Antibody Fv design against a cyclic nucleotide-binding domain-containing protein

The target is a cyclic nucleotide-binding domain-containing protein from Alphaproteobacteria: MNTTLEMMEKIPFFSGFSHEEKKLLAVSDRSFVRFKDGEVIIQQGDFENSAVFIILTGSASVRKEEYHNHIIDYIETGSIVGEAAFLVNGRSRMASIIADGVVETFTLDRNTLEQFDCALQLKITRKLAEIIVERLDKMHGAMAALID

The starting Fv, numbered sequentially along each chain: VH: DVQLQESGPSLVKPSQTLSLTCSVTGDFASDKSWSWIRKFPGNRLEYMGYVKYDGRTFYNPSLKSRISITRDTSKNQYYLDLNSVTTEDTATYYCANKRLYYWGQGTLVTVSA VL: DIVLTQSPATLSVTPGNSVSLSCRASQSVGTELHWYQQKSHESPRLLIKYASKLQSGIPSRFSGSGSGTDFTLSINSVETEDFGMYFCQQSLYFPLTFGGGTKLEIK

Folding the sequences together gives this model.
Amino acid sequence: MNTTLEMMEKIPFFSGFSHEEKKLLAVSDRSFVRFKDGEVIIQQGDFENSAVFIILTGSASVRKEEYHNHIIDYIETGSIVGEAAFLVNGRSRMASIIADGVVETFTLDRNTLEQFDCALQLKITRKLAEIIVERLDKMHGAMAALID
Amino acid sequence: DVQLQESGPSLVKPSQTLSLTCSVTGDFASDKSWSWIRKFPGNRLEYMGYVKYDGRTFYNPSLKSRISITRDTSKNQYYLDLNSVTTEDTATYYCANKRLYYWGQGTLVTVSA
Amino acid sequence: DIVLTQSPATLSVTPGNSVSLSCRASQSVGTELHWYQQKSHESPRLLIKYASKLQSGIPSRFSGSGSGTDFTLSINSVETEDFGMYFCQQSLYFPLTFGGGTKLEIK
């Protein structure tokens, strides 16, 4: 079914991948996970699930226990979540991610990443690094706005 | 509220298996994973591992393959087996929830010939 | 494994005075640092979670601060019931690890 490939084409994360690379990413049905309204995508405190998720359709909320599980942020279509535990071995999930309505995701765990050839692994890792840099720049901008 | 109680023998001989039971009662709907921790003489605490409600386990690498944590969800009981013990395993053993918010009273296990 | 170093090992204080206990992590644990009290013949009791969040039922004379590698537990106007052992614990990296403890004792 080409519906998952159609969703991937709309997501910026996949824009730098060739048609063959996208097909490789789309071959595994296990890489596409659908969540119902209110379902937990990532549970704060988990060590056992280190997958990264890319939101293909829908949105999600971010919650932390130290803030009484109130919503502290929102995750939109095209966003990537869970990259810290995916990139850093042994790291816990620092927040819970809860589906708001039906959410469709692309997911990748470290074992699946390791099955790809080195060129594809490098490309995926570079895309994740670019996103981290963008988030860091955004944080620096927000901090600068607090200083006259 | 959650209550936890450890039980098992207080004396174990070297090379034998140390086996303990944690019995859980009360309202635990939001926390379904349970941990074992031990406190050595001299007040050093060591996290041993946890078991999830679905049976998956995660163990401290320092215990290598000596540790096994299992559960019986119908009895709300969780079990620790530590194989091939030595006198270095003498400690007070605690069960707790995964986040370590609720602890049992602890049980002292002495490993001695 | 993340090493948590607590200082001082022993702290003698007269009731009514205030104290601060230190916990230093071998690498950043963000705010995933928790504080426990353990009195003689009792199990550990959670005081502070996530560096600074007071656990329900814990007196407000207890407070926590810090992030990254350096953390402090403060007790304002120590009471006789506060004497015992204090441990820090990190939850960012598996396995979970504890500090060596600080013994709070009457002067």

All structures and outcomes here are computed predictions, and none has been confirmed by experiment.

The first round puts leucine in place of heavy Arg99, asparagine in place of light Ser91 and lysine in place of light Leu96. On the target, the arginine pairs with Glu65 and hydrogen-bonds to the Gln44 backbone, the serine's backbone bonds to Ser92, and the original leucine rests on Phe47. The modelled interface deteriorates. Both light positions keep their contacts, but heavy Leu99 only grazes target Gly45, so losing the arginine's polar interactions is a likely cost. The starting design remains the template, the best so far and the basis for further mutations.

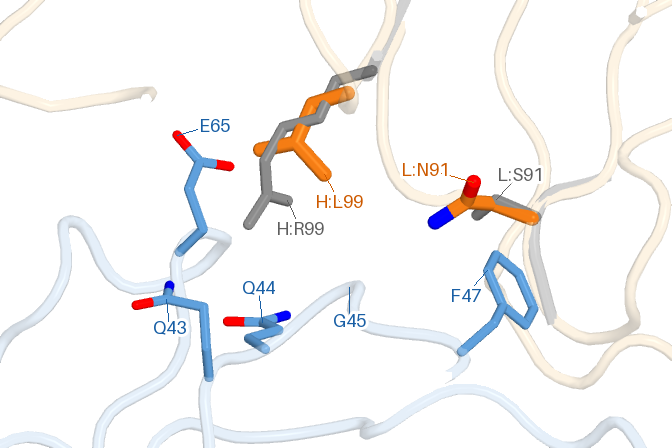
Heavy Leu99 and light Asn91 with target Gln44, Phe47 and Glu65, showing old side chains in gray, new ones in orange and target residues in blue. Here and below, any dashes link polar atoms that lie close in one sampled model; the discussion ignores those that don't recur across predictions.

Round two tries asparagine in place of both heavy Tyr101 and light Lys53, and arginine in place of light Tyr93. The old residues contact target Glu65, Glu66 and Arg91, respectively. The predicted effect is strongly negative. Heavy Asn101 loses contact, while light Asn53 and Arg93 bond to the target backbone at Glu66 and Asn89. The new arginine also lies against target Arg91, where like charges may repel.

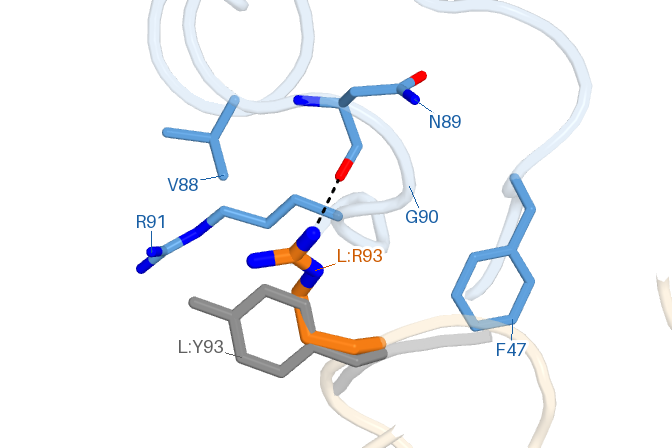
Arginine in place of light Tyr93, with target Asn89 and Arg91.

Next come methionine in place of heavy Arg99, the partner of target Gln44 and Glu65, and glycine in place of light Ser91, which bonds to target Ser92. The pair is disfavored by the calculation. Glycine preserves the backbone bond, but methionine finds no stable contact, and light Tyr50 and Tyr93 lose hydrogen bonds. A long neutral side chain seems a poor substitute for arginine beside an acidic residue.

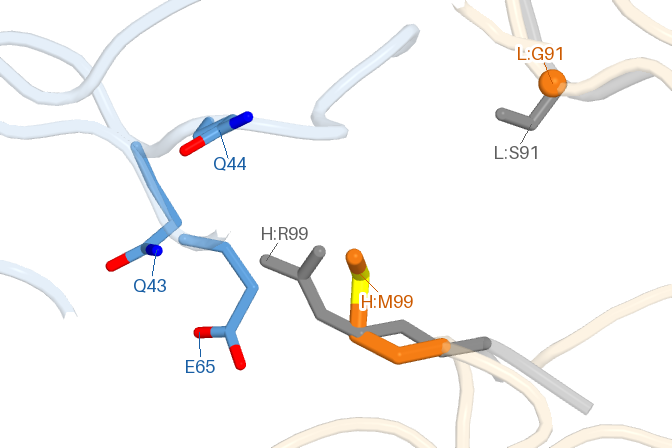
Heavy Met99 and light Gly91, with target Gln43, Gln44 and Glu65.

Round four puts valine in place of heavy Phe58, which lies against target Glu48, and isoleucine in place of light Gly30, which has no lasting contact. The modelled interface improves. Valine touches target Phe47 as well as Glu48, and isoleucine reaches target Met94. Heavy Tyr50 now also meets target Phe47 and bonds to the backbone there and at Glu48. The smaller valine may let that loop settle closer while isoleucine adds hydrophobic contact, though their shares cannot be separated. Both mutations enter the template.

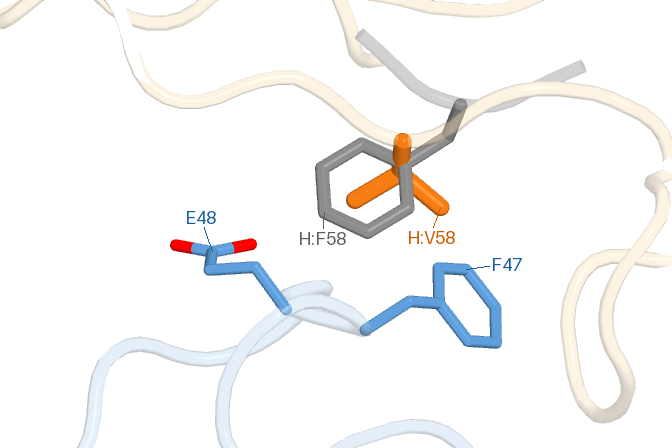
Valine in place of heavy Phe58, with target Phe47 and Glu48.

The fifth round has arginine in place of heavy Lys52, proline in place of light Leu92 and leucine in place of light Phe94. On the target, the lysine pairs with Asp46 and Glu48, the old leucine covers Arg91 and Met94, and the phenylalanine meets Phe47. This design is far inferior by the score. Arginine retains only the Glu48 pairing, proline keeps one backbone bond to target Ser92 but none of the packing, and light Ile30 leaves target Met94. Uncovering that patch probably contributes.

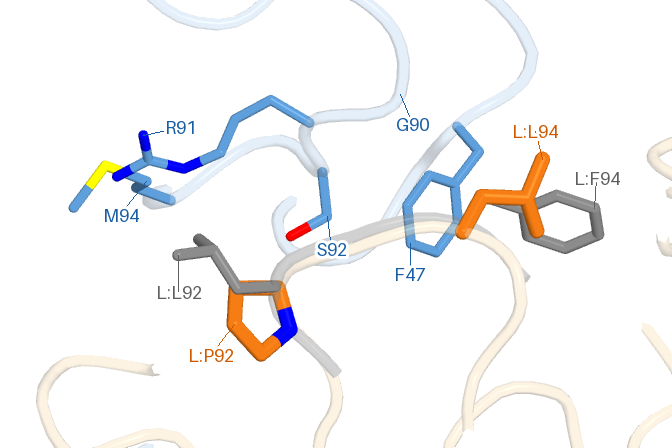
Light Pro92 and Leu94, with target Phe47, Arg91, Ser92 and Met94.

Round six introduces serine in place of heavy Tyr50 and threonine in place of both light Ile30 and light Tyr50. The heavy tyrosine holds target Phe47 and Glu48, the isoleucine touches target Met94, and the light tyrosine spans target Gln44, Glu65 and Glu66. The modelled interface deteriorates sharply. Serine makes no stable contact, light Thr30 only brushes the target, and light Thr50 keeps just Glu66. These side chains are probably too short to stand in for the originals.

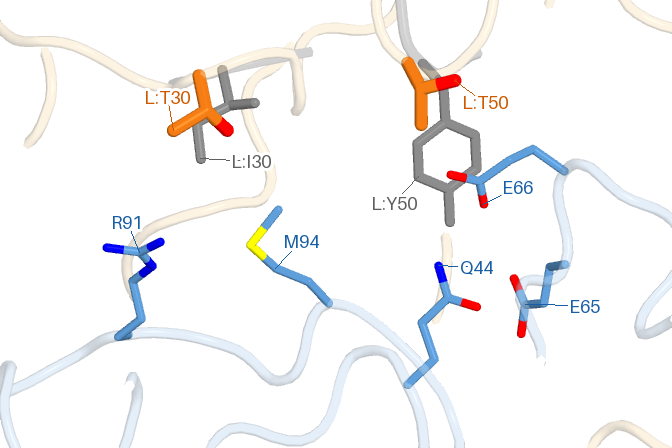
Light Thr50 and Thr30, with target Gln44, Glu65, Glu66 and Met94.

Round seven sets tyrosine in place of heavy Arg56, which skims target Glu48, and isoleucine in place of both heavy Arg99 and light Tyr50, each touching target Gln44 and Glu65. The predicted effect is negative. All three new residues pack against the target, yet the hydrogen bonds to Gln44 disappear and heavy Asp31 comes near the like-charged target Asp46. Nonpolar contact apparently does not repay lost polar bonds here.

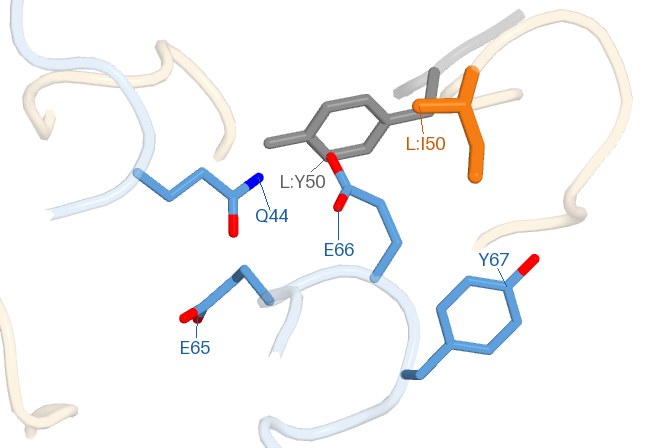
Isoleucine in place of light Tyr50, with target Gln44, Glu65, Glu66 and Tyr67.

The eighth round uses phenylalanine in place of heavy Tyr50, leucine in place of light Ile30 and isoleucine in place of light Leu92. The tyrosine bonds to target Phe47 and Glu48, and both light residues touch target Met94. The calculation strongly disfavors the combination. The light contacts survive, whereas phenylalanine merely leans on Glu48, which suggests that the tyrosine's hydroxyl is the important loss.

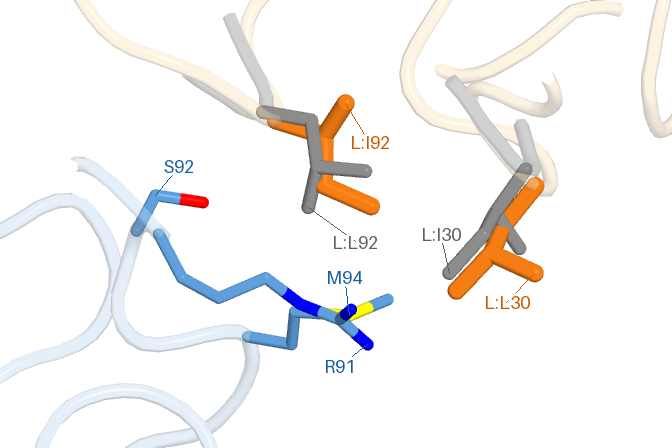
Light Ile92 and Leu30, with target Arg91, Ser92 and Met94.

Round nine brings aspartate in place of heavy Tyr50, phenylalanine in place of light Leu92 and valine in place of light Phe94. Between them, the old residues hold target Phe47, Glu48, Gly90 to Ser92, and Met94. By the score, the result is far inferior. The complex cannot be placed reliably, so no contacts explain this, though aspartate might repel target Glu48.

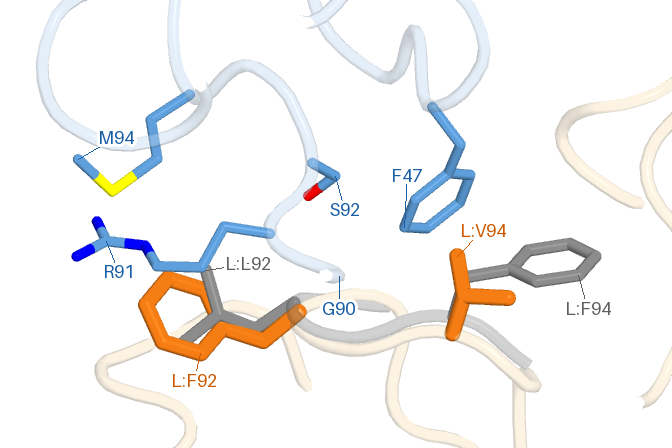
Light Phe92 and Val94, with target Phe47, Gly90, Arg91 and Met94.

Round ten puts tyrosine in place of both light Lys49 and light Phe94, and histidine in place of light Tyr93. On the target, the framework lysine pairs with Glu65, the phenylalanine meets Phe47, and the old tyrosine contacts Val88 and Arg91. The modelled interface deteriorates. Light Tyr94 keeps its predecessor's contacts, but light Tyr49 and His93 make only glancing ones. The lost salt bridge and looser fit at target Arg91 are plausible causes.

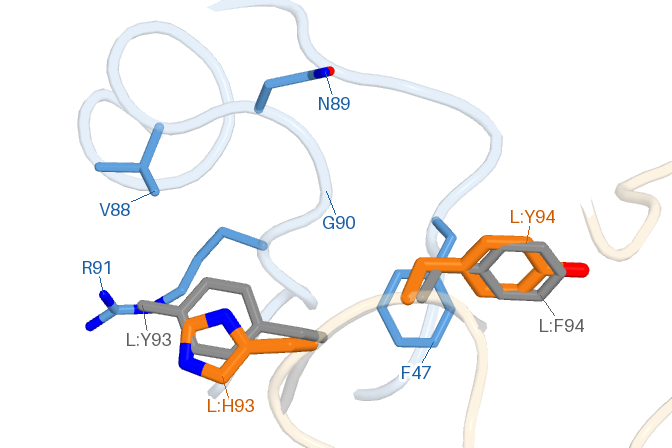
Light His93 and Tyr94, with target Phe47, Val88, Gly90 and Arg91.

Round eleven tries aspartate in place of heavy Tyr101, which packs against and bonds to target Glu65, and histidine in place of light Gln55, which has no stable contact. The predicted effect is about neutral. Neither new residue engages the target, so this tyrosine appears dispensable despite its contacts. The template stays as it is.

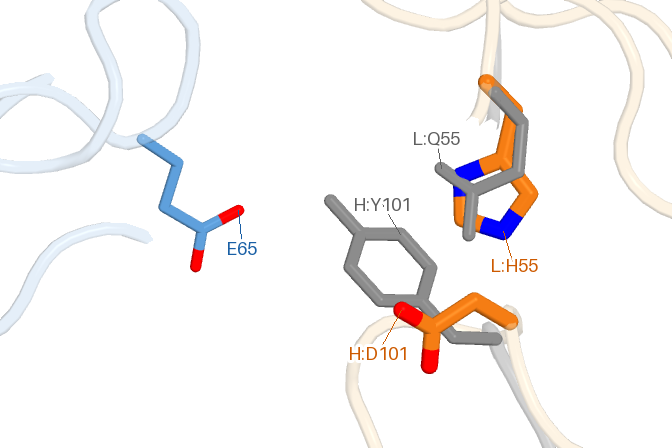
Heavy Asp101 and light His55, with target Glu65.

The twelfth round has arginine in place of heavy Tyr50 and tyrosine in place of both heavy Val58 and light Glu32. The heavy residues contact target Phe47 and Glu48, and the glutamate grazes target Met94. The design is disfavored by the calculation. Arginine forms salt bridges with target Asp46 and Glu48, and light Tyr32 grips target Met94. However, the bonds to the Phe47 and Glu48 backbone vanish, as do light chain contacts with target Gln44 and Glu66, and these losses may outweigh the added charge pairing.

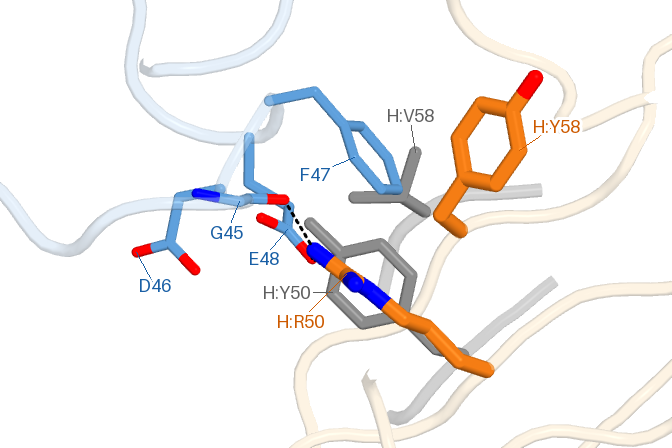
Heavy Arg50 and Tyr58, with target Gly45, Asp46, Phe47 and Glu48.

Round thirteen combines phenylalanine in place of heavy Lys98, aspartate in place of heavy Tyr101 and glycine in place of light Leu92. On the target, the lysine pairs with Asp46, the tyrosine bonds to Glu65, and the leucine covers Arg91 and Met94. The result is roughly level by the score and is not kept. Phenylalanine settles on target Gly45, aspartate sits near the like-charged Glu65, and glycine keeps only a backbone bond to target Ser92. Gains and losses may be cancelling.

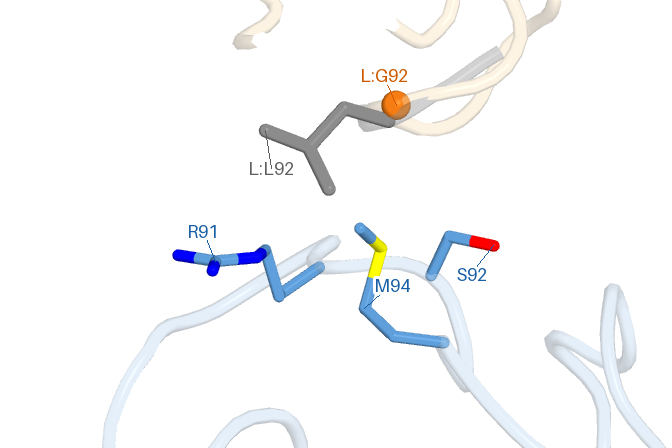
Glycine in place of light Leu92, with target Arg91, Ser92 and Met94.

Round fourteen puts glycine in place of light Ile30 and phenylalanine in place of light Leu92, both of which touch target Met94. The calculation has no clear preference, and the template stands. Glycine loses contact and light Tyr93 loses its hydrogen bond to target Arg91, while phenylalanine reproduces the leucine's contacts. Either the isoleucine contributes little or the larger ring compensates.

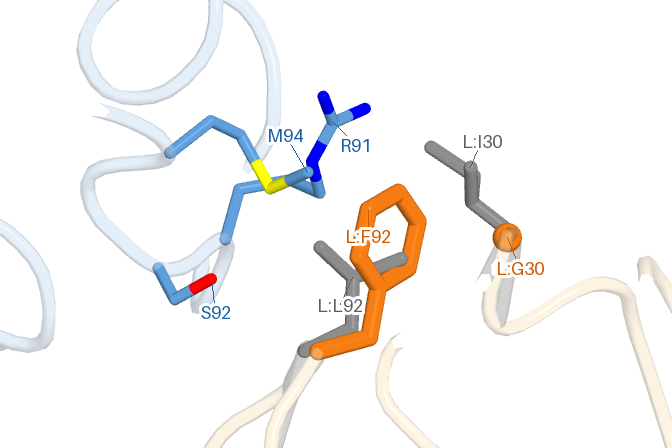
Light Phe92 and Gly30, with target Arg91, Ser92 and Met94.

Round fifteen sets glycine in place of heavy Tyr50, methionine in place of light Tyr93 and glutamate in place of light Phe94. Together the old rings contact target Phe47, Glu48, Val88 and Arg91. The predicted effect is strongly negative. Both light replacements still pack, but glycine makes no stable contact and heavy Lys52 loses its salt bridges. The hold on the acidic loop probably loosens, and a charge against target Phe47 may add to the cost.

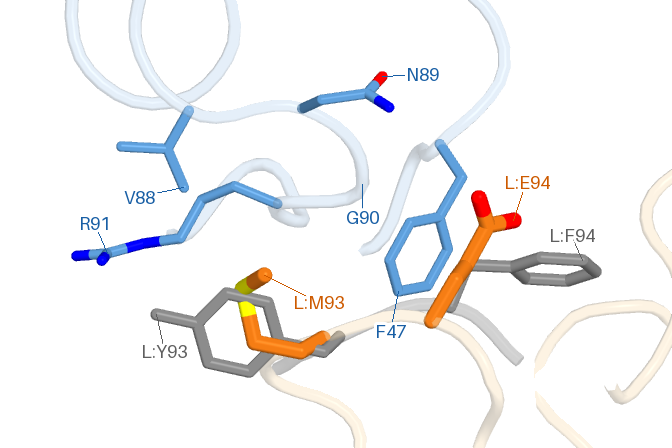
Light Met93 and Glu94, with target Phe47, Val88, Gly90 and Arg91.

Next are tyrosine in place of light Glu32, which skims target Met94, and phenylalanine in place of light Tyr93, which lies on target Val88 and bonds to target Arg91. The modelled interface deteriorates. Light Tyr32 again grips Met94, and phenylalanine packs without the hydrogen bond, but other light chain contacts with target Glu65, Glu66 and Ser92 drop away. Since round fourteen tolerates losing the Arg91 bond, displacement by the bulky new tyrosine may matter too.

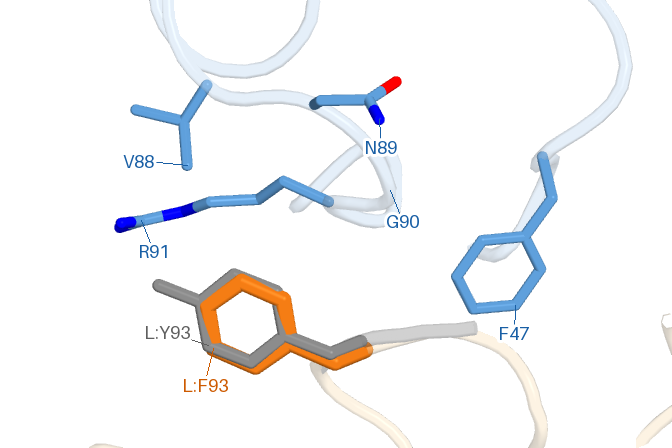
Phenylalanine in place of light Tyr93, with target Val88 and Arg91.

Round seventeen puts asparagine in place of heavy Asp54, phenylalanine in place of heavy Lys98 and aspartate in place of heavy Tyr101. The first position has no lasting contact, and the others engage target Asp46 and Glu65, respectively. The calculation favors this design, and all three mutations join the template. Phenylalanine lies across target Gly45 and Asp46, and heavy Tyr50 trades its bond to the target Glu48 side chain for one to Asp46. Heavy Asp101 sits near the like-charged target Glu65, and heavy Asn54 makes no stable contact. Comparison with round thirteen suggests that keeping light Leu92, removing a negative charge at heavy position 54, or both, makes the difference.

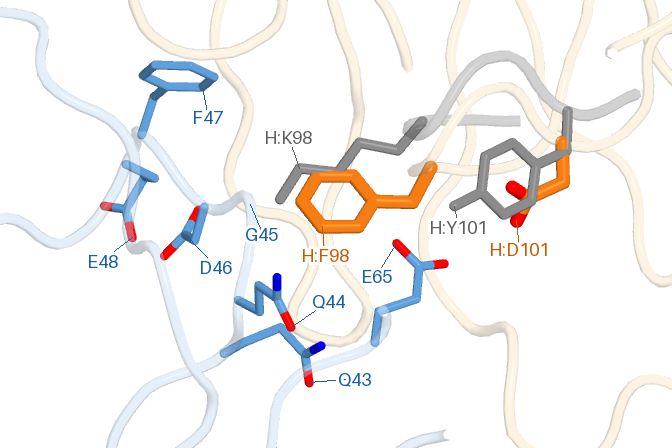
Heavy Phe98 and Asp101, with target Gly45, Asp46 and Glu65.

This is the best design overall, far superior to the start by the score and with a confidently predicted interface. It carries heavy Asn54, Val58, Phe98 and Asp101 and light Ile30: VH: DVQLQESGPSLVKPSQTLSLTCSVTGDFASDKSWSWIRKFPGNRLEYMGYVKYNGRTVYNPSLKSRISITRDTSKNQYYLDLNSVTTEDTATYYCANFRLDYWGQGTLVTVSA VL: DIVLTQSPATLSVTPGNSVSLSCRASQSVITELHWYQQKSHESPRLLIKYASKLQSGIPSRFSGSGSGTDFTLSINSVETEDFGMYFCQQSLYFPLTFGGGTKLEIK

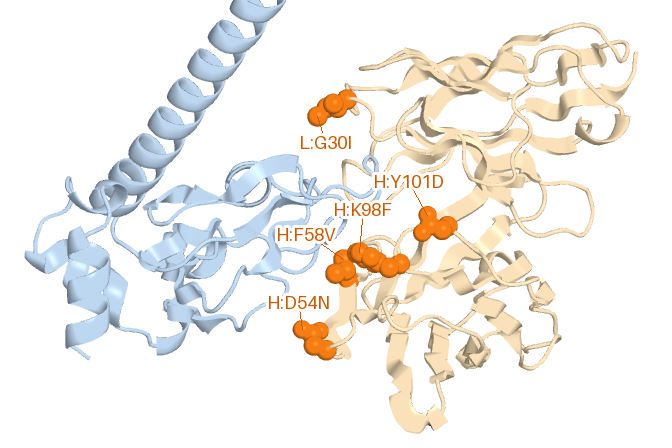
The whole final complex, with the target pale blue, the binder pale orange and side chains that differ from the start as orange spheres.

The predictions favor a binder that meets the target loop from Gly45 to Glu48 with both hydrogen bonds and packing. Heavy Tyr50 appears central, since every design replacing it is disfavored, even with phenylalanine or arginine. Heavy Lys52 and Arg56 supply positive charge around it. A compact valine at heavy 58 and an aromatic ring at heavy 98 each belong to a favored combination, though neither is tested alone.

Near target Gln44, Glu65 and Glu66, the predictions prefer positive heavy Arg99 and light Lys49 alongside the hydrogen-bonding ring of light Tyr50, while heavy Tyr101 is replaceable. Along target Gly90 to Met94, they favor backbone bonds from light positions 91, 92 and 94, tyrosine at light 93, and hydrophobic side chains at light 30 and 92, where there is some latitude. Light Phe94 and Leu96 give target Phe47 nonpolar cover. Because all mutations come in groups, the cautions are inferences: avoid hydrophobic substitutes for heavy Arg99, smaller residues at position 50 of either chain, tyrosine at light 32, and charges at light 93, 94 or 96.